# An antibody Fv against the helical face of ribosomal protein uL18

The binder covers a largely helical surface of bacterial large ribosomal subunit protein uL18, where exposed leucine and valine side chains lie among lysines and glutamates. All structures and binding outcomes described here come from computation, and none has been measured.

Target sequence: MSKNKTKLSKKIQRLSSSRFRLSVKKSNQHIYAQVIDDKNNVTLVSSSSLKSDLKKGIEQAKLVGVDLAKKAKAKKIDSVYLDRGKLRYIGRLKVLCESARENGLII

Starting Fv: VH: EVQLQQSGAELVKPGASVKLSCKASGYNYLVYSMHWVKQRPGRGLEWIGRIFNYFPVDKYNEKFKSKATLTVDKPSSTAYMQLSSLTSEDSAVYYCARMHEFWVRSFAYWGQGTTLTVSS VL: QAVVTQESALTTSPGETVTLTCRSSTGAITEDNSANWVQEKPDHLFTGLIGGTSNRVPGVPARFSGSLIGNKAALTITGAQTEDEAIYFCALRSGGVWVFGGGTKLTVL

A model of the two together, with the target as the first chain:
């Protein structure tokens, strides 16, 4: 019951939001970001460190943050809300978001 | 250690263009932005713009959009600023600056400045 | 575009605590403005002191601290030293654009 209520609350929240959702995932080697339109069930913007030759996670996060903001601007997306899932707002996630903000994305 | 070495002083005529350089060393230049700042006596500092070196994504102060063009040369770790249609209002000292990494987000590192004199 | 306003000059004495302020024409300064403090010493020697409102650049003396006070950003020098005589600039970010203040000349007598 508690688990189902939590999932339903998140779904209602996503569908009622006026902003697109920034979803961030990371592995030991890479970081990934997507801007998602939950109402139309499509990904509008994506970026990752997979094809970069950068080895340091903080550098990868900076790169992805800049790339995400650039792609969002090209699609006329000014503002998103962060869906960090289970991640704490520290380290690579924080660097990605700050890098995107420096490049004009409102988060 | 982070170092930003700027090109030497310039004396130019009104109407000309000039290209100022800022060579970076001591860090991974590609994953940082280079900022450019103008200083005139008694006028304080004016932020001109910045460019991200890996993807040349730029942002300009609206005041300088038609005056300044920011570029990079990745192999030489050198950022450039071209100033066009020079007037006496463009006479100033110009700096490149880099933000400190991590959570600080400070203009921590500055070049030594390039003096530009526009004289008729 | 925002106008960033600072005191034009302040005078203090060695050992005194002095606070420099920074105000934005567009409203209250928040953490999103990433307030910066930069020191200029003679012959155009610029050094970053504080970024992100309160984050000290490594190597900057602990007597320098940054904060938000009311609607303003503030640089506090606790126990000023004669070597702190300099011009101090505030810079604020909005929408990826930076605006500098006019600078405060701090005299330490």
């Amino acid at each position: 019951m508690s688990k189902n209520k939590t999932k339903l609350s998140k779904k209602i929240q996503r569908l009622s939001s006026s902003r697109f959702r920034l979803s961030v995932k990371k592995s030991n080697q890479h970081i990934y970001a997507q801007v998602i339109d939950d109402k139309n069930n499509v990904t509008l913007v994506s970026s990752s460190s997979l094809k970069s030759d950068l080895k340091k996670g903080i550098e990868q996060a900076k790169l992805v943050g800049v790339d995400l903001a650039k792609k969002a601007k090209a699609k006329k997306i000014d503002s998103v809300y962060l869906d960090r899932g289970k991640l704490r707002y520290i380290g690579r996630l924080k660097v990605l978001c700050e890098s995107a903000r420096e490049n004009g994305l409102i988060i | 250690e982070v170092q930003l070495q700027q090109s030497g002083a310039e004396l130019v005529k009104p109407g000309a263009s000039v290209k100022l350089s800022c060579k970076a060393s001591g860090y991974n230049y590609l994953v940082y932005s280079m900022h450019w700042v103008k200083q005139r006596p008694g006028r304080g500092l004016e932020w001109i713009g910045r460019i991200f070196n890996y993807f040349p994504v730029d942002k300009y102060n609206e005041k300088f959009k038609s005056k300044a063009t920011l570029t990079v040369d990745k192999p030489s770790s050198t950022a450039y600023m071209q100033l066009s249609s020079l007037t006496s209002e463009d006479s100033a000292v110009y700096y490149c600056a880099r933000m400190h990494e991590f959570w600080v987000r400070s203009f921590a590192y500055w070049g030594q400045g390039t003096t530009l004199t526009v004289s008729s | 575009q925002a106008v960033v306003t600072q005191e034009s000059a302040l005078t203090t004495s060695p050992g005194e605590t002095v606070t420099l302020t920074c105000r934005s024409s567009t409203g209250a300064i928040t953490e999103d403005n990433s307030a910066n403090w930069v020191q200029e010493k003679p012959d155009h020697l610029f050094t970053g002191l504080i970024g992100g409102t309160s984050n000290r650049v490594p190597g900057v003396p602990a007597r320098f601290s940054g904060s938000l006070i009311g609607n303003k950003a503030a640089l506090t020098i606790t126990g000023a030293q004669t070597e702190d005589e300099a011009i101090y600039f505030c810079a604020l970010r909005s929408g990826g654009v930076w605006v500098f203040g006019g600078g405060t000349k701090l005299t330490v007598l």

Residues are numbered sequentially along each chain. Each design is built on the working design, the best so far, and its substitutions are carried forward only if predicted binding improves.

## CDR-H1 and neighbouring loops

Consider VH N28Y with VL G95Y, G96K and W98F. Relative to the working design, predicted affinity is greatly lowered. VH Asn28 originally hydrogen-bonds to target Glu59, while the CDR-L3 residues only graze the stretch from target Arg101 to Gly104. The variant cannot be placed reliably, so the cause remains unresolved.

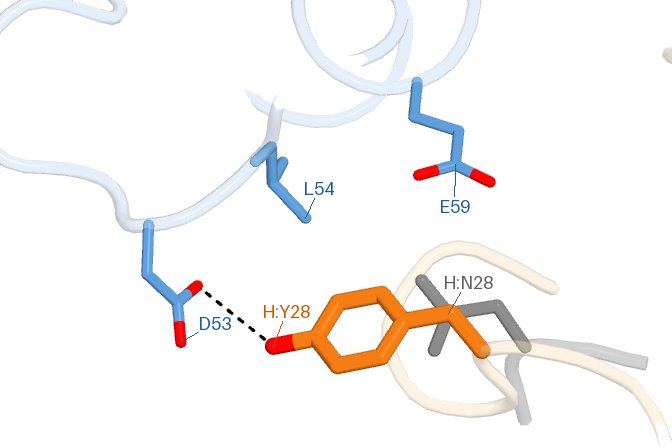
VH N28Y is shown with the old side chain gray, the new one orange, and target Asp53, Leu54 and Glu59 blue. Throughout, dashed lines are the polar contacts of just the one model drawn; the description keeps to bonds found in a majority of the models.

The predicted effect of VH Y32F on binding is neutral, and Tyr32 stays. Removing the hydroxyl costs a hydrogen bond to target Lys62, but the lysine gains one with the VH Val31 backbone and a salt bridge with VH Glu101, which may compensate.

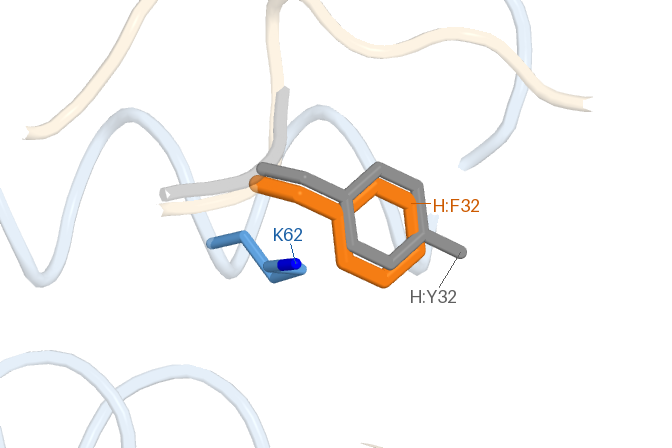
VH Y32F is shown beside target Lys62.

Together, VH V31F, Y32L, R50K and R105N sharply reduce predicted affinity. In the working design, VH Val31 rests on target Leu54 and Glu59, VH Arg50 hydrogen-bonds to target Asn103 and the Glu102 backbone, and VH Arg105 pairs with target Glu98 and Glu102. Asparagine cannot form those salt bridges, one plausible cost among several.

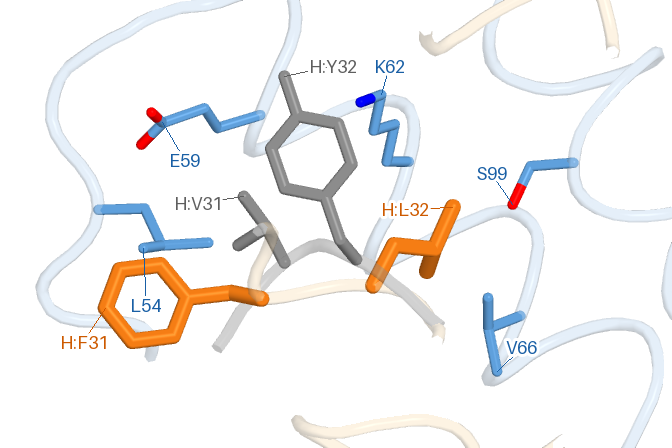
VH V31F and Y32L are overlaid on the earlier pose near target Leu54, Glu59 and Lys62.

With VH Y32M, F52P and F102N, the binder is expected to be much looser. Three aromatic rings disappear, including VH Phe52 from target Leu63 and Val66, and VH Phe102 from target Ile58. Lost nonpolar packing may contribute, although no dependable bound structure emerges.

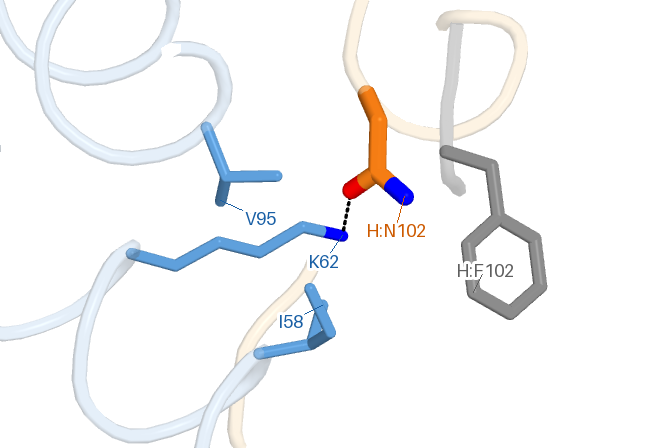
VH F102N is shown near target Ile58, Lys62 and Val95.

Following VH Y32M alone, the modelled complex shows severely impaired binding. Phenylalanine gives up the hydrogen bond to target Lys62 without penalty, so the likelier problem is that flexible methionine cannot replace a flat, rigid ring.

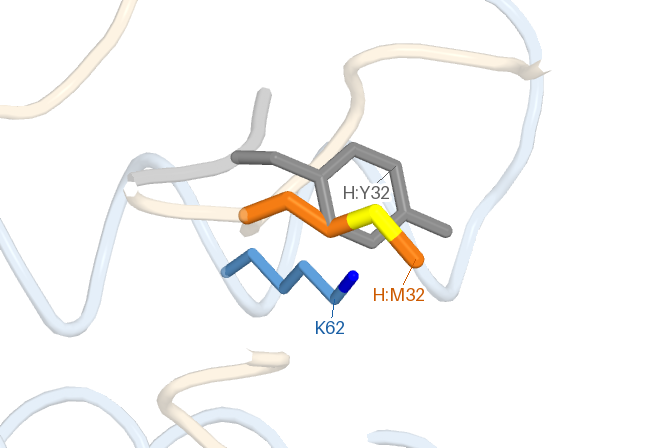
VH Y32M is overlaid on the earlier pose beside target Lys62.

## The VH loops across the helices

The VH V57I, E101Y and F102Y form is predicted to grip the target less tightly. Beforehand, VH Val57 lies against target Val66 and Lys70, and VH Glu101 brushes target Lys62. Removing that negative charge, or adding a hydroxyl near target Ile58, could be unfavorable, but the new contacts are uncertain.

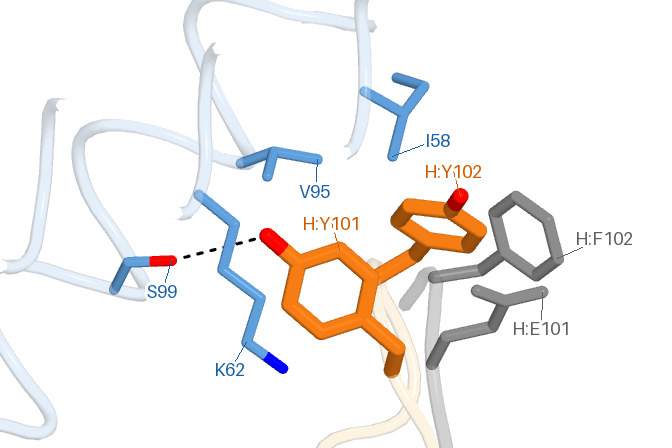
VH F102Y and E101Y are shown near target Ile58, Lys62 and Val95.

Consider VH N28L, Y32H, F55L and V57P, for which computed affinity falls steeply. Leucine cannot keep the side-chain hydrogen bond from VH Asn28 to target Glu59, and the VH Phe55 ring that covers target Leu63 and Asp67 is removed. Proline may also distort CDR-H2, and these effects cannot be separated.

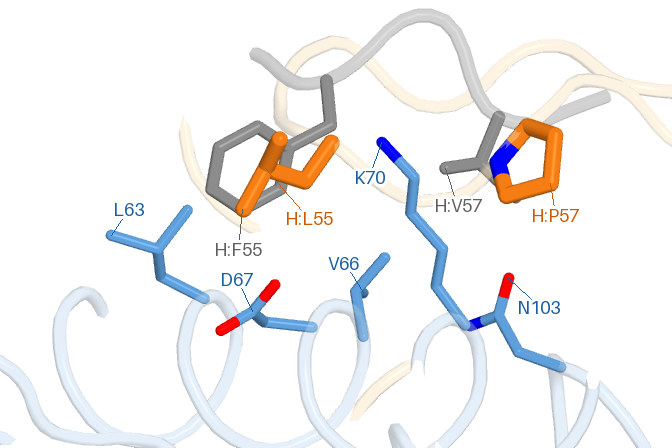
VH F55L and V57P are overlaid on the earlier pose near target Leu63, Val66, Asp67 and Lys70.

Judged against the working design, the computed effect of VH W103Y is neutral, so Trp103 remains. This CDR-H3 tryptophan skims target Gly91 and Lys94, and tyrosine skims only Gly91. Such marginal contact probably explains why either ring serves.

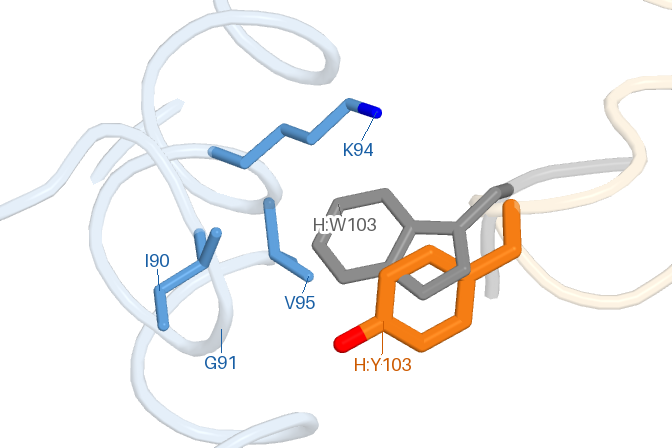
VH W103Y is shown near target Ile90, Gly91, Lys94 and Val95.

The VH Y32F, Y54V and F55W substitutions greatly reduce modelled affinity, leaving the bound arrangement undefined. VH Tyr54 and Phe55 both originally lean on target Leu63. Because Y32F alone is tolerated, suspicion falls on shrinking one of these CDR-H2 residues while enlarging its neighbour.

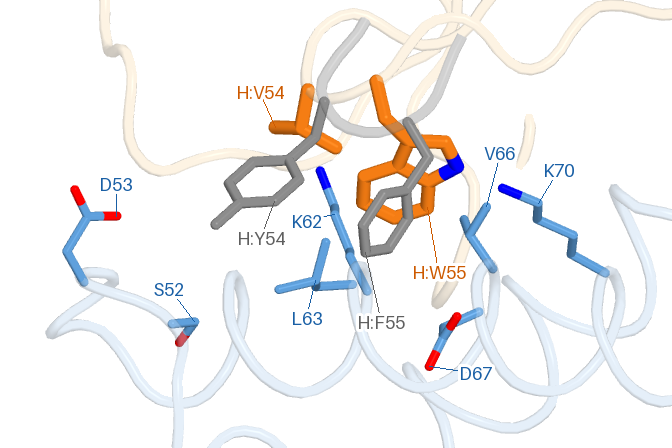
VH F55W and Y54V are overlaid on the earlier pose near target Asp53, Leu63 and Asp67.

With VH Y32D, the prediction is a far looser binder. Aspartate might in principle pair with target Lys62, the tyrosine's hydrogen-bond partner, but no convincing complex results. This again suggests that the ring matters more than a polar group.

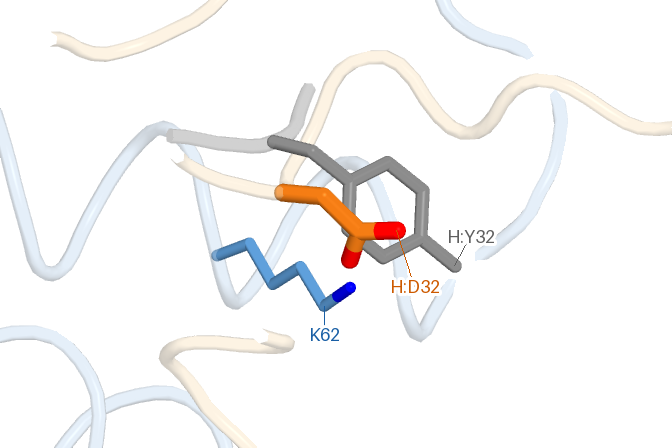
VH Y32D is overlaid on the earlier pose beside target Lys62.

Following VH V57Y, the complex shows improved predicted binding, and this becomes the working design. Where valine contacts target Val66 and Lys70, tyrosine contacts Lys70 and Asn103, and VH Phe55 gains packing against target Val66 and Lys70. The larger side chain appears to bridge two helices, offering a flat face to the lysine's hydrocarbon stem.

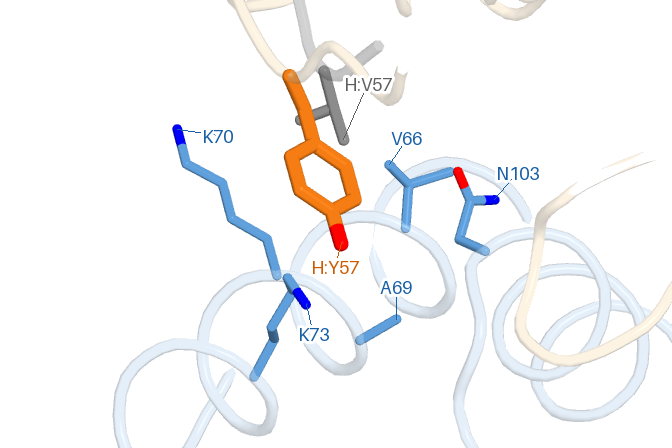
VH V57Y is shown near target Val66, Lys70 and Asn103.

## Around target Glu102 and the adjoining helix

The VH M99Y form is predicted to hold the target less tightly. In CDR-H3, methionine scarcely reaches target Glu102, whereas tyrosine lies against it and forms a hydrogen bond. However, VH Phe102 loses its packing with target Ile58, so the added bulk may shift the loop at a cost exceeding the gain.

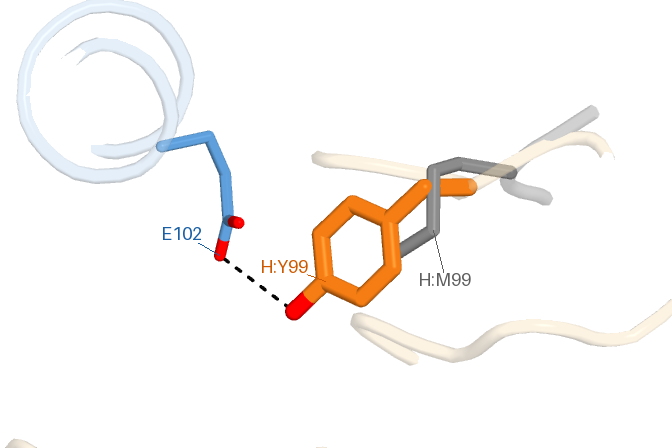
VH M99Y is shown beside target Glu102.

Consider VH V31P, R50S and W103H with VL R93Y. Expected affinity is much lower, and no trustworthy placement is found. Serine is probably too short to keep the hydrogen bond from VH Arg50 to target Asn103. VL Arg93, which lies against target Arg101 and Glu102, also gives up a charge suited to the glutamate. Neither substitution is tested alone.

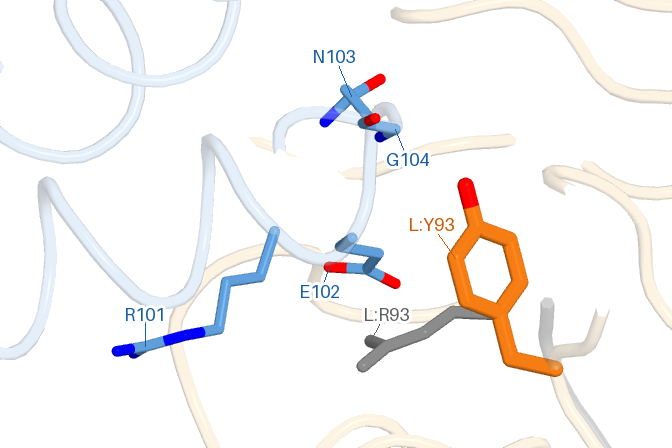
VL R93Y is overlaid on the earlier pose near target Arg101, Glu102 and Asn103.

The predicted effect of VH F102W with VL E31T, S34Y and G96V is an improvement, and all are carried forward. VH Phe102 contacts target Ile58 and Val95, whereas tryptophan lies along Lys94 and Glu98, whose long side chains may suit its broader ring. VL positions 31 and 34 make no persistent target contact before or after. VL Val96 adds a light touch on target Asn103, and VL Arg93 gains a hydrogen bond to the target Arg101 backbone. The credit belongs to the group.

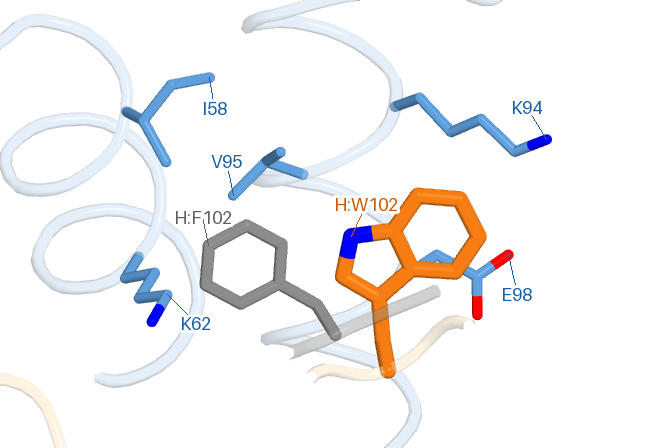
VH F102W is shown near target Ile58, Lys94, Val95 and Glu98.

The VH F55Y and P56A substitutions with VL G95Q enhance predicted affinity and are all retained. VH Tyr55 keeps the packing against target Leu63, Val66 and Asp67, drops Lys70, and adds a hydrogen bond to the Leu63 backbone. VH Ala56 loses the proline's backbone hydrogen bond to target Lys70, while VL position 95 still makes no steady contact. VH Val31 exchanges target Leu54 for Leu63, and VH Tyr54 releases target Asp53 and Leu54. Closer engagement of Leu63 may outweigh these losses, though no substitution is isolated.

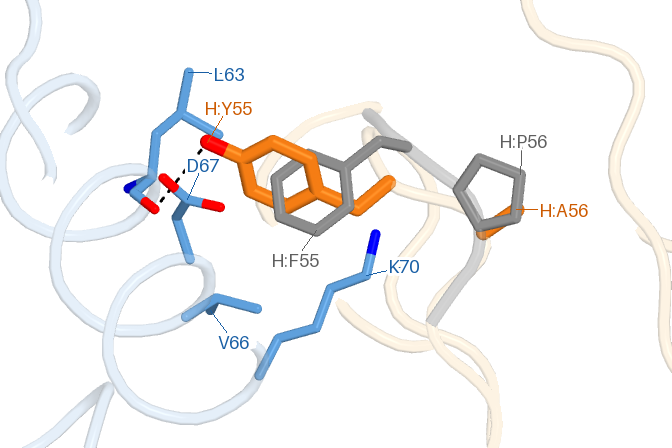
VH F55Y and P56A are shown near target Leu63, Val66, Asp67 and Lys70.

## The interface as a whole

The best design combines VH F55Y, P56A, V57Y and F102W with VL E31T, S34Y, G95Q and G96V. Its interface is confidently modelled, and it is predicted to bind far better than the starting Fv.

Final Fv: VH: EVQLQQSGAELVKPGASVKLSCKASGYNYLVYSMHWVKQRPGRGLEWIGRIFNYYAYDKYNEKFKSKATLTVDKPSSTAYMQLSSLTSEDSAVYYCARMHEWWVRSFAYWGQGTTLTVSS VL: QAVVTQESALTTSPGETVTLTCRSSTGAITTDNYANWVQEKPDHLFTGLIGGTSNRVPGVPARFSGSLIGNKAALTITGAQTEDEAIYFCALRSQVVWVFGGGTKLTVL

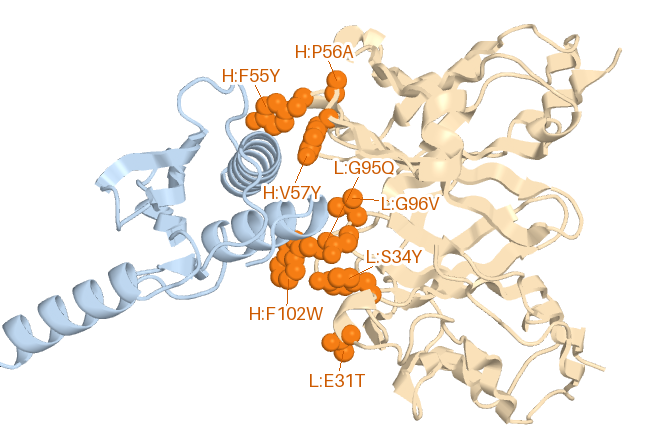
The final complex is shown with the target pale blue, the binder pale orange, and side chains that differ from the start as orange spheres.

The predictions favor an aromatic CDR-H2, with VH Phe52, Tyr54 and Tyr55 covering the patch around target Leu63 and Val66. VH Tyr57, the only individually isolated gain, extends this cover to target Lys70 and Asn103. Tyrosine or phenylalanine suits VH position 32 beside target Lys62, while tryptophan at VH 102 is supported only in combination.

Around these rings, the favored design keeps complementary polar side chains: VH Glu101 against target Lys62, VH Arg105 against target Glu98 and Glu102, and VL Arg93 against target Glu102. VH Asn28 and Arg50 hydrogen-bond to target Glu59 and Asn103, respectively. The predictions argue against nonaromatic residues at VH 32, tyrosine at VH 99 despite its new hydrogen bond, and replacing several established contact residues at once.